# Tuning a minibinder against a Bacillales NUDIX hydrolase

The starting design is a 68-residue minibinder that lays its second and third helices across a helix of a NUDIX hydrolase from Bacillales, reaching onto the neighboring strands and loops.

Target sequence: MPISEYYRSLRNRAGSELLMVPSVAAVIRNEEGGILLLRKGGEQLWGLPAGAIEPGETPSRALRREVFEETGLMVNPLRIIGVFGGEKYTYEYINGDRVQYSVIVFECSIVKGTLRSVDGEAEELVFFNEEEFPELTIPYPREMFRGDSAADRAIFE

Starting design: GDEFLRELDAFKEELLSRAEMPDARAVLRRMAKQMRKENRDNGGVSREDFEAFKENMRDFLEFAQQHQ

All structures and outcomes here are computed predictions, and no binding has been measured.

At the center of the site, the target's Phe68 is surrounded by binder residues Val27, Met31, Asn56 and Phe60. Nearby, the binder's Phe63 rests against target Arg64, Met74 and Val111. Salt bridges border this patch, joining binder Asp23, Arg30, Glu38 and Asp59 to target Arg61, Glu69, Arg116 and Lys112, respectively.

Each variant makes one substitution in the reference, meaning the best design so far. The starting design is the first reference.

## 1. F63V

With F63V, in helix 3, predicted affinity falls. The original ring spans target Arg64, Met74 and Val111, and the short, branched valine probably cannot fill that space. The variant cannot be placed reliably on the target, so its own contacts are unknown. Phe63 stays.

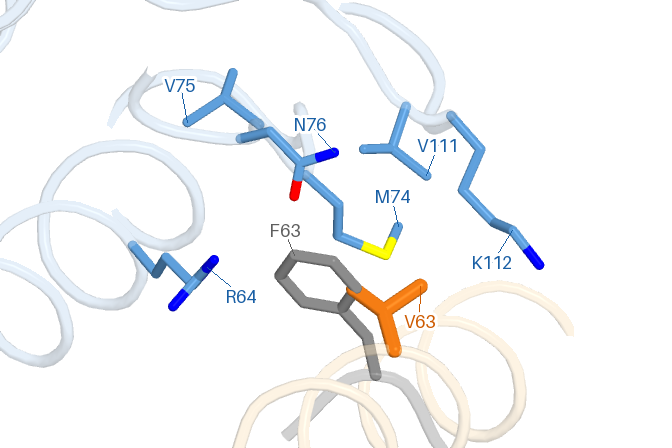
F63V near target Arg64, Met74 and Val111, with the old side chain in gray, the new one in orange and target residues in blue. Only one of the repeated predictions is pictured each time, with dashes for its possible hydrogen bonds; the text counts only contacts that most of the models share.

## 2. F63Y

F63Y leaves computed binding about where it was. Tyrosine keeps the packing against target Arg64 and Met74 and adds a hydrogen bond to the backbone of Val75, but gives up Val111. The new polar contact may roughly offset the lost nonpolar one. The reference keeps phenylalanine.

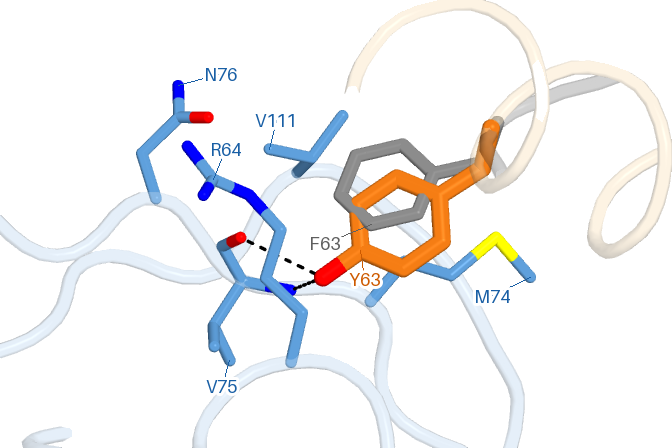
F63Y beside target Arg64, Met74, Val75 and Val111.

## 3. A64M

Predicted affinity rises sharply with A64M, also in helix 3. Alanine makes no lasting contact, whereas methionine lies against target Arg61, Arg64 and Arg65 and forms a backbone hydrogen bond with Arg61. Binder Met21 and His67 also gain contacts with Arg61, and binder Asp23 with Arg65, although binder Gln34 leaves target Asp119.

Arginine carries its charge at the end of a hydrocarbon stem, so a cluster of arginines can offer considerable nonpolar surface. The long, flexible methionine plausibly covers that surface. A64M is carried forward.

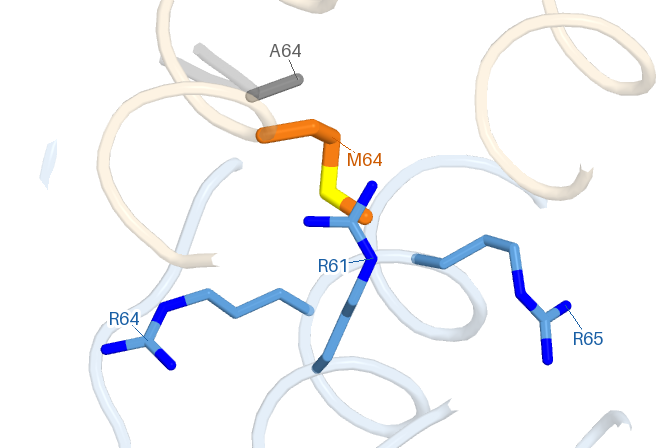
A64M with target Arg61, Arg64 and Arg65.

## 4. N56D

The calculation is essentially indifferent to N56D in helix 3. Asparagine sits against target Phe68, while aspartate instead forms a salt bridge with target Arg116. The two interactions seem to be of similar value, perhaps because charged groups must shed water to pair. Asn56 is retained.

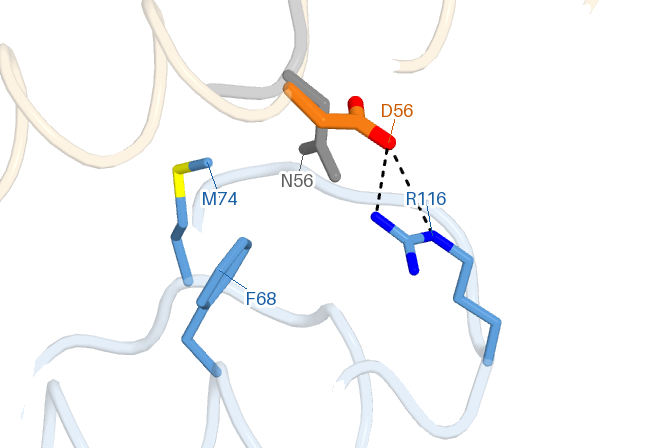
N56D among target Phe68, Met74 and Arg116.

## 5. M64D

Computed binding goes down steeply with M64D. Aspartate forms a salt bridge with target Arg61 but loses methionine's packing across the arginine cluster. Binder Asp23 also loses packing, and binder His67 its backbone hydrogen bond to Arg61. Contacts gained with target Lys112 and Asn76 do not make up the difference. Covering these arginines appears to matter more here than matching their charge, and Met64 stays.

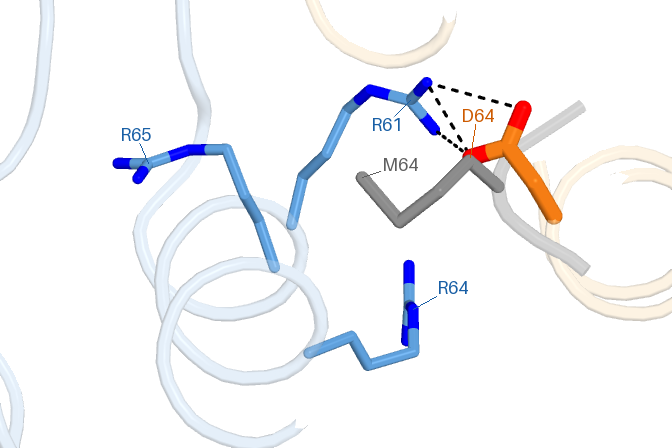
M64D next to target Arg61, Arg64 and Arg65.

## 6. M31E

M31E, in helix 2, is strongly disfavored by the calculation. Methionine touches target Phe68 and Val118. Glutamate keeps only Val118 and brings its negative charge close to target Glu69. Repulsion, together with the cost of placing a carboxylate beside a nonpolar patch, is a likely cause. The reference is unchanged.

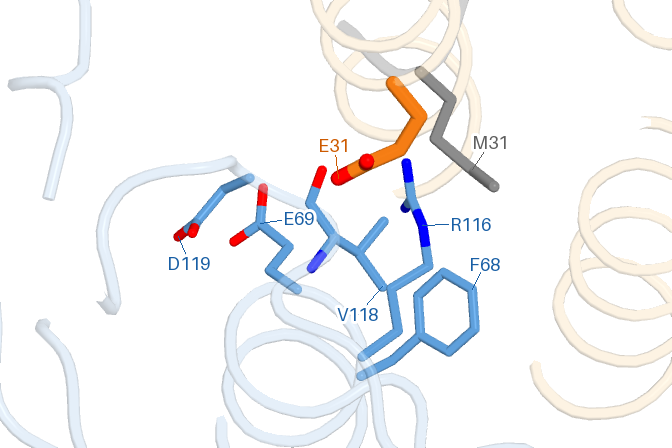
M31E with target Phe68, Glu69 and Val118.

## 7. M64F

Predicted affinity holds roughly steady with M64F. Phenylalanine preserves the backbone hydrogen bond to target Arg61 and the packing against Arg61 and Arg65, though not Arg64. Elsewhere, binder Gln34 and Asn56 gain contacts with target loops while binder Asp23 and Val27 lose some packing. The position seems to accept large nonpolar side chains of different shapes. Methionine remains in the reference.

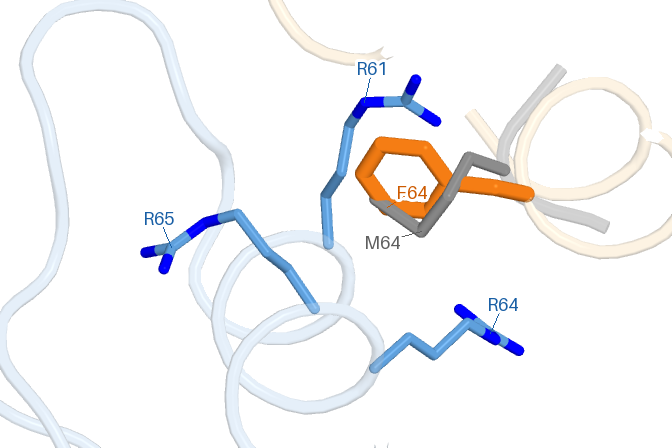
M64F alongside target Arg61, Arg64 and Arg65.

## 8. M64Q

With M64Q, the modelled interface deteriorates greatly. Glutamine is close to methionine in length, yet it only grazes target Arg61 and Arg64. Binder Asp23 loses packing too, and binder His67 no longer hydrogen-bonds to Arg64. Taken with the other substitutions here, this suggests that the position needs nonpolar character as well as reach. Met64 is kept.

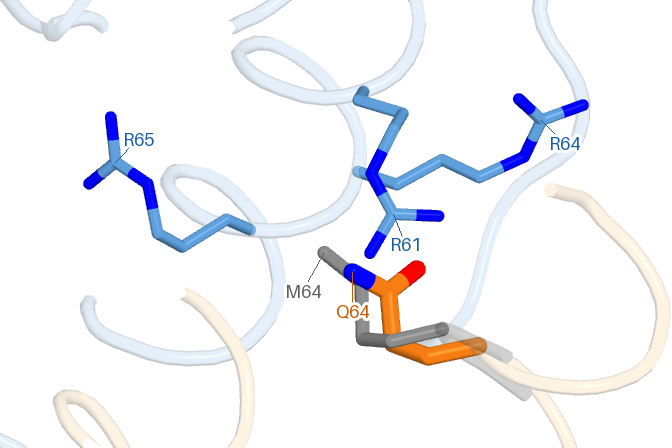
M64Q near target Arg61, Arg64 and Arg65.

## 9. A24D

A24D, in helix 2, is disfavored by the calculation. Alanine only brushes target Arg61, and aspartate forms a salt bridge with it. However, the binder's neighboring Asp23 loses its own bridge to that arginine and ends up near the negative charge of target Glu54. Binder His67 also loses its backbone hydrogen bond to Arg61. The adjacent aspartates may be competing for one partner, and the substitution is dropped.

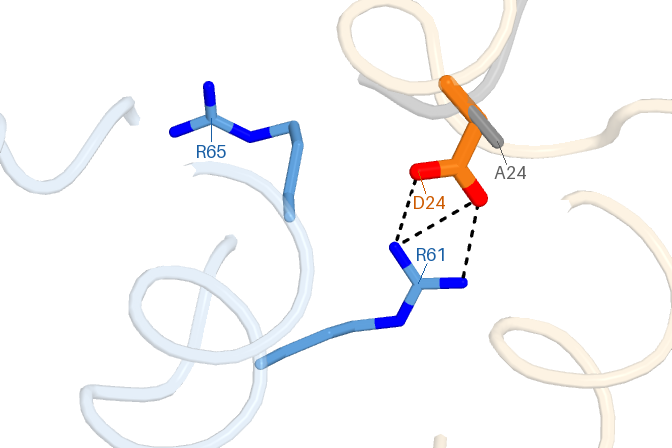
A24D beside target Arg61 and Arg65.

## 10. F63R

Predicted affinity falls sharply with F63R. The model finds no dependable binding arrangement, so there are no new contacts to interpret. The substitution would put a positive charge next to target Arg64 and remove the ring from Met74 and Val111. Along with the valine and tyrosine results, this points to a preference for an aromatic side chain. Phe63 stays.

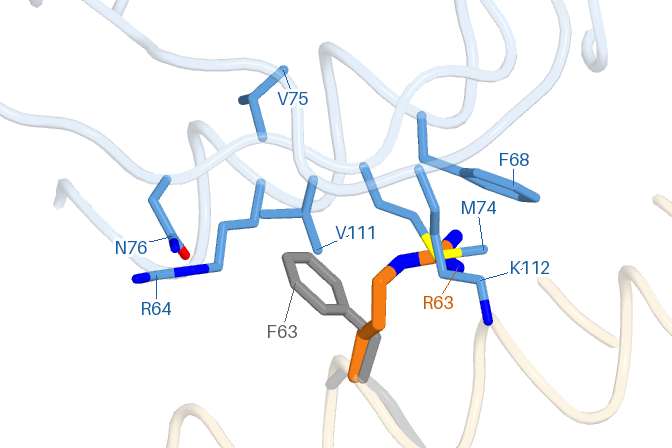
F63R, laid onto the earlier design's pose, with target Arg64, Met74, Val111 and Lys112.

## 11. D23K

For D23K in helix 2, computed binding goes down by a wide margin. Aspartate sits near the like charge of target Glu57, but it also forms a salt bridge with target Arg61. Lysine pairs with target Glu54 instead and leaves Arg61, and binder Met64 and His67 both lose their backbone hydrogen bonds to that arginine. Asp23 may therefore hold Arg61 where other binder residues can reach it. The reference keeps aspartate.

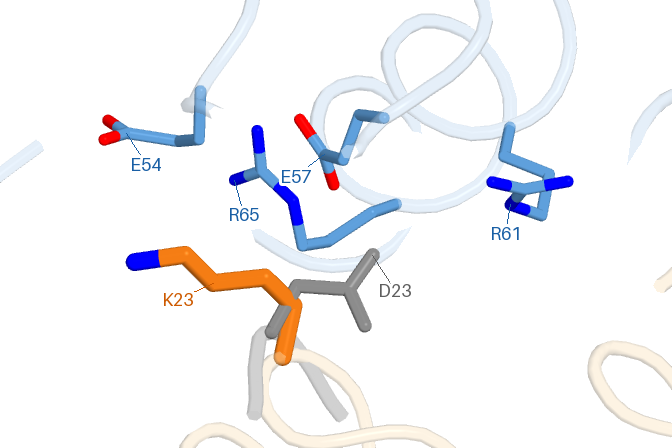
D23K among target Glu54, Glu57, Arg61 and Arg65.

## 12. A24T

The modelled interface improves with A24T. Threonine turns alanine's glancing contact with target Arg61 into a hydrogen bond, and the other contacts persist. Unlike aspartate at this position, the neutral hydroxyl apparently engages the arginine without displacing binder Asp23. A24T joins A64M in the reference.

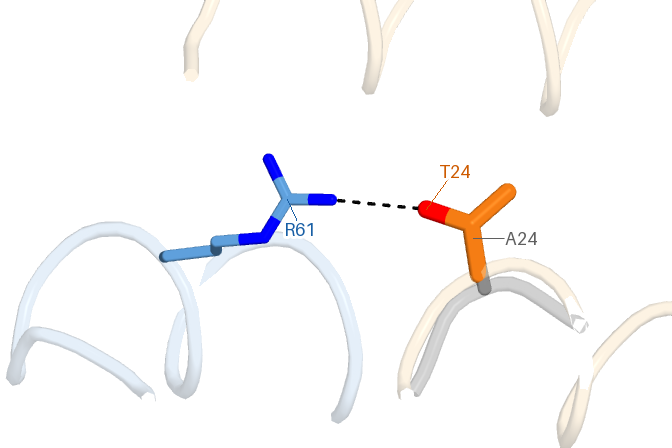
A24T with target Arg61.

## 13. H67F

H67F, in the binder's C-terminal loop, makes little difference to predicted affinity. Phenylalanine keeps the backbone hydrogen bond to target Arg61 and the packing against target Arg64, but loses histidine's hydrogen bond to Arg64. Binder Gln34 meanwhile regains contact with target Asp119. The lost bond seems either minor or compensated, and His67 is retained.

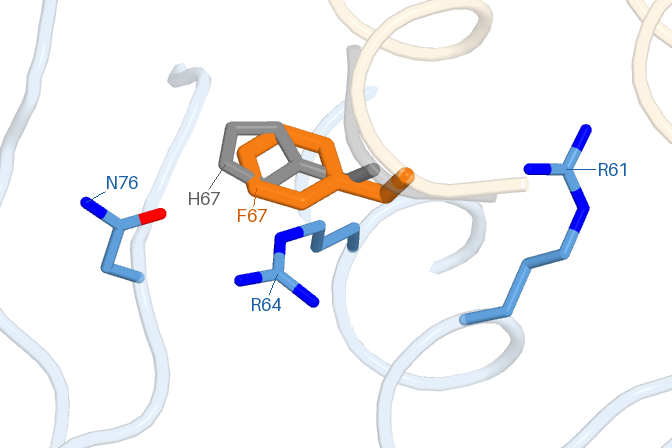
H67F near target Arg61, Arg64 and Asn76.

## 14. F60Y

Computed binding goes down with F60Y in helix 3. Both rings rest on target Phe68, so the direct contact does not explain the result. Binder Met64 loses its packing against target Arg65, and binder Asp23 against target Glu57, which could mean that accommodating the hydroxyl shifts the fit. Phe60 stays.

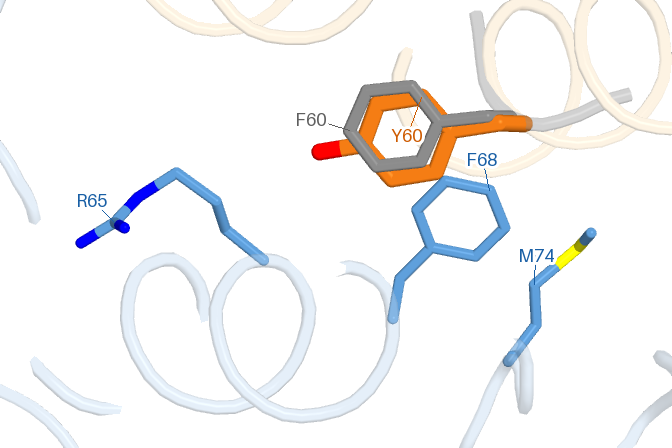
F60Y beside target Arg65, Phe68 and Met74.

## 15. Q34H

Q34H, in helix 2, is neither favored nor disfavored by the calculation. In the reference, glutamine only skims the target loop at Val118, Asp119 and Gly120, and histidine skims Val118 alone. With so little contact either way, there is probably little to gain or lose. The reference keeps Gln34.

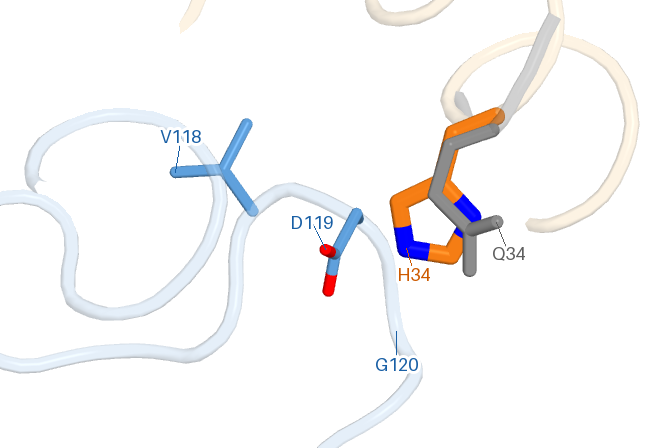
Q34H with target Val118, Asp119 and Gly120.

## 16. R30A

Predicted affinity is about the same with R30A in helix 2. Arginine forms a salt bridge with target Glu69 but also lies near the positive charge of target Arg65, while alanine has no stable contact. Removing an attraction and a repulsion together may leave the balance intact. Arg30 remains.

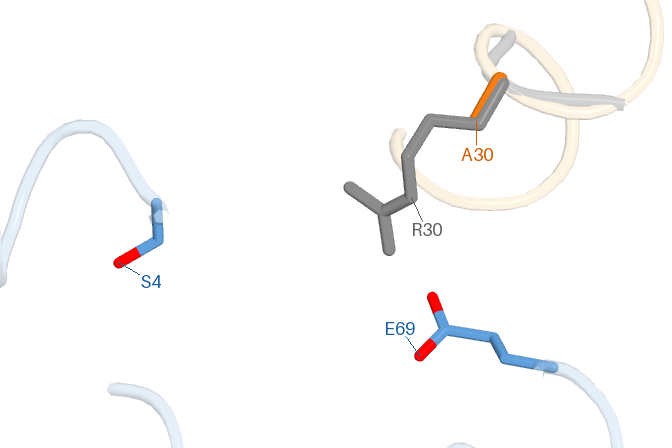
R30A with target Ser4 and Glu69.

## 17. M31A

With M31A, computed binding goes up. Alanine gives up methionine's packing against target Phe68 and Val118, keeping only a faint touch on Val118. In exchange, binder Gln34 settles against target Asp119 and Gly120, and binder Asn56 hydrogen-bonds to the backbone of target Gly72. A small side chain may let the helices seat better against these loops, without the charge that glutamate places near target Glu69. M31A is carried forward.

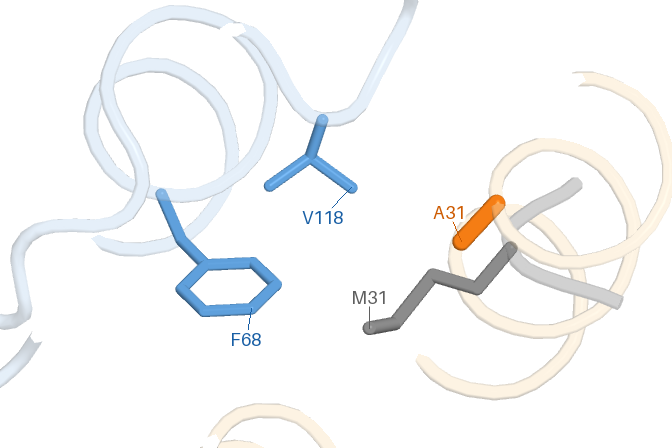
M31A next to target Phe68 and Val118.

## The resulting design

The best design of the series combines A24T, M31A and A64M. Its predicted affinity is far above that of the starting design, and its interface is modelled with confidence.

Final design: GDEFLRELDAFKEELLSRAEMPDTRAVLRRAAKQMRKENRDNGGVSREDFEAFKENMRDFLEFMQQHQ

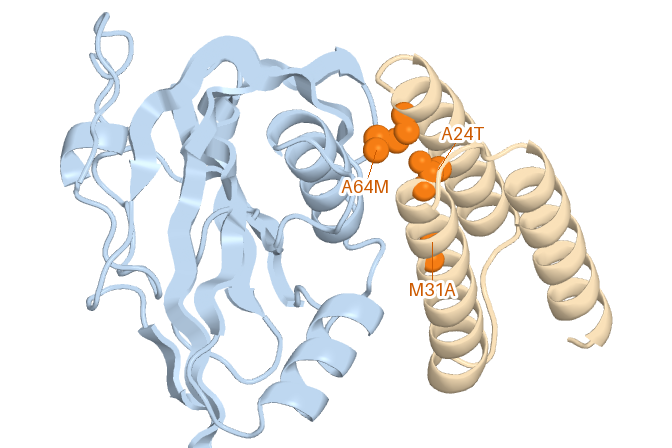
The whole final complex, with the target in pale blue, the binder in pale orange and the side chains that differ from the start as orange spheres.

## What this target wants from a binder

The predictions favor large nonpolar side chains along binder helix 3. Position 64 does best with methionine or phenylalanine over the target's cluster of Arg61, Arg64 and Arg65, and much worse with alanine, aspartate or glutamine. Position 63 calls for an aromatic ring against target Arg64 and Met74, with valine and especially arginine disfavored. At position 60, phenylalanine is preferred to tyrosine against target Phe68.

On helix 2, the calculation favors polar partners for target Arg61: aspartate at binder position 23 and neutral threonine at 24. Lysine at 23 or a second aspartate at 24 lowers predicted affinity, even though each forms a salt bridge of its own. Position 31 does best with the small alanine, while glutamate there, close to target Glu69, is strongly disfavored.

Binder positions 30, 34, 56 and 67 each tolerate the one substitution tried, and other contact positions, including Val27, are untested. Overall, the predictions favor a binder that covers the target's nonpolar patch and arginine stems, preserves the bonds around target Arg61, and avoids trading either for a new charge pair.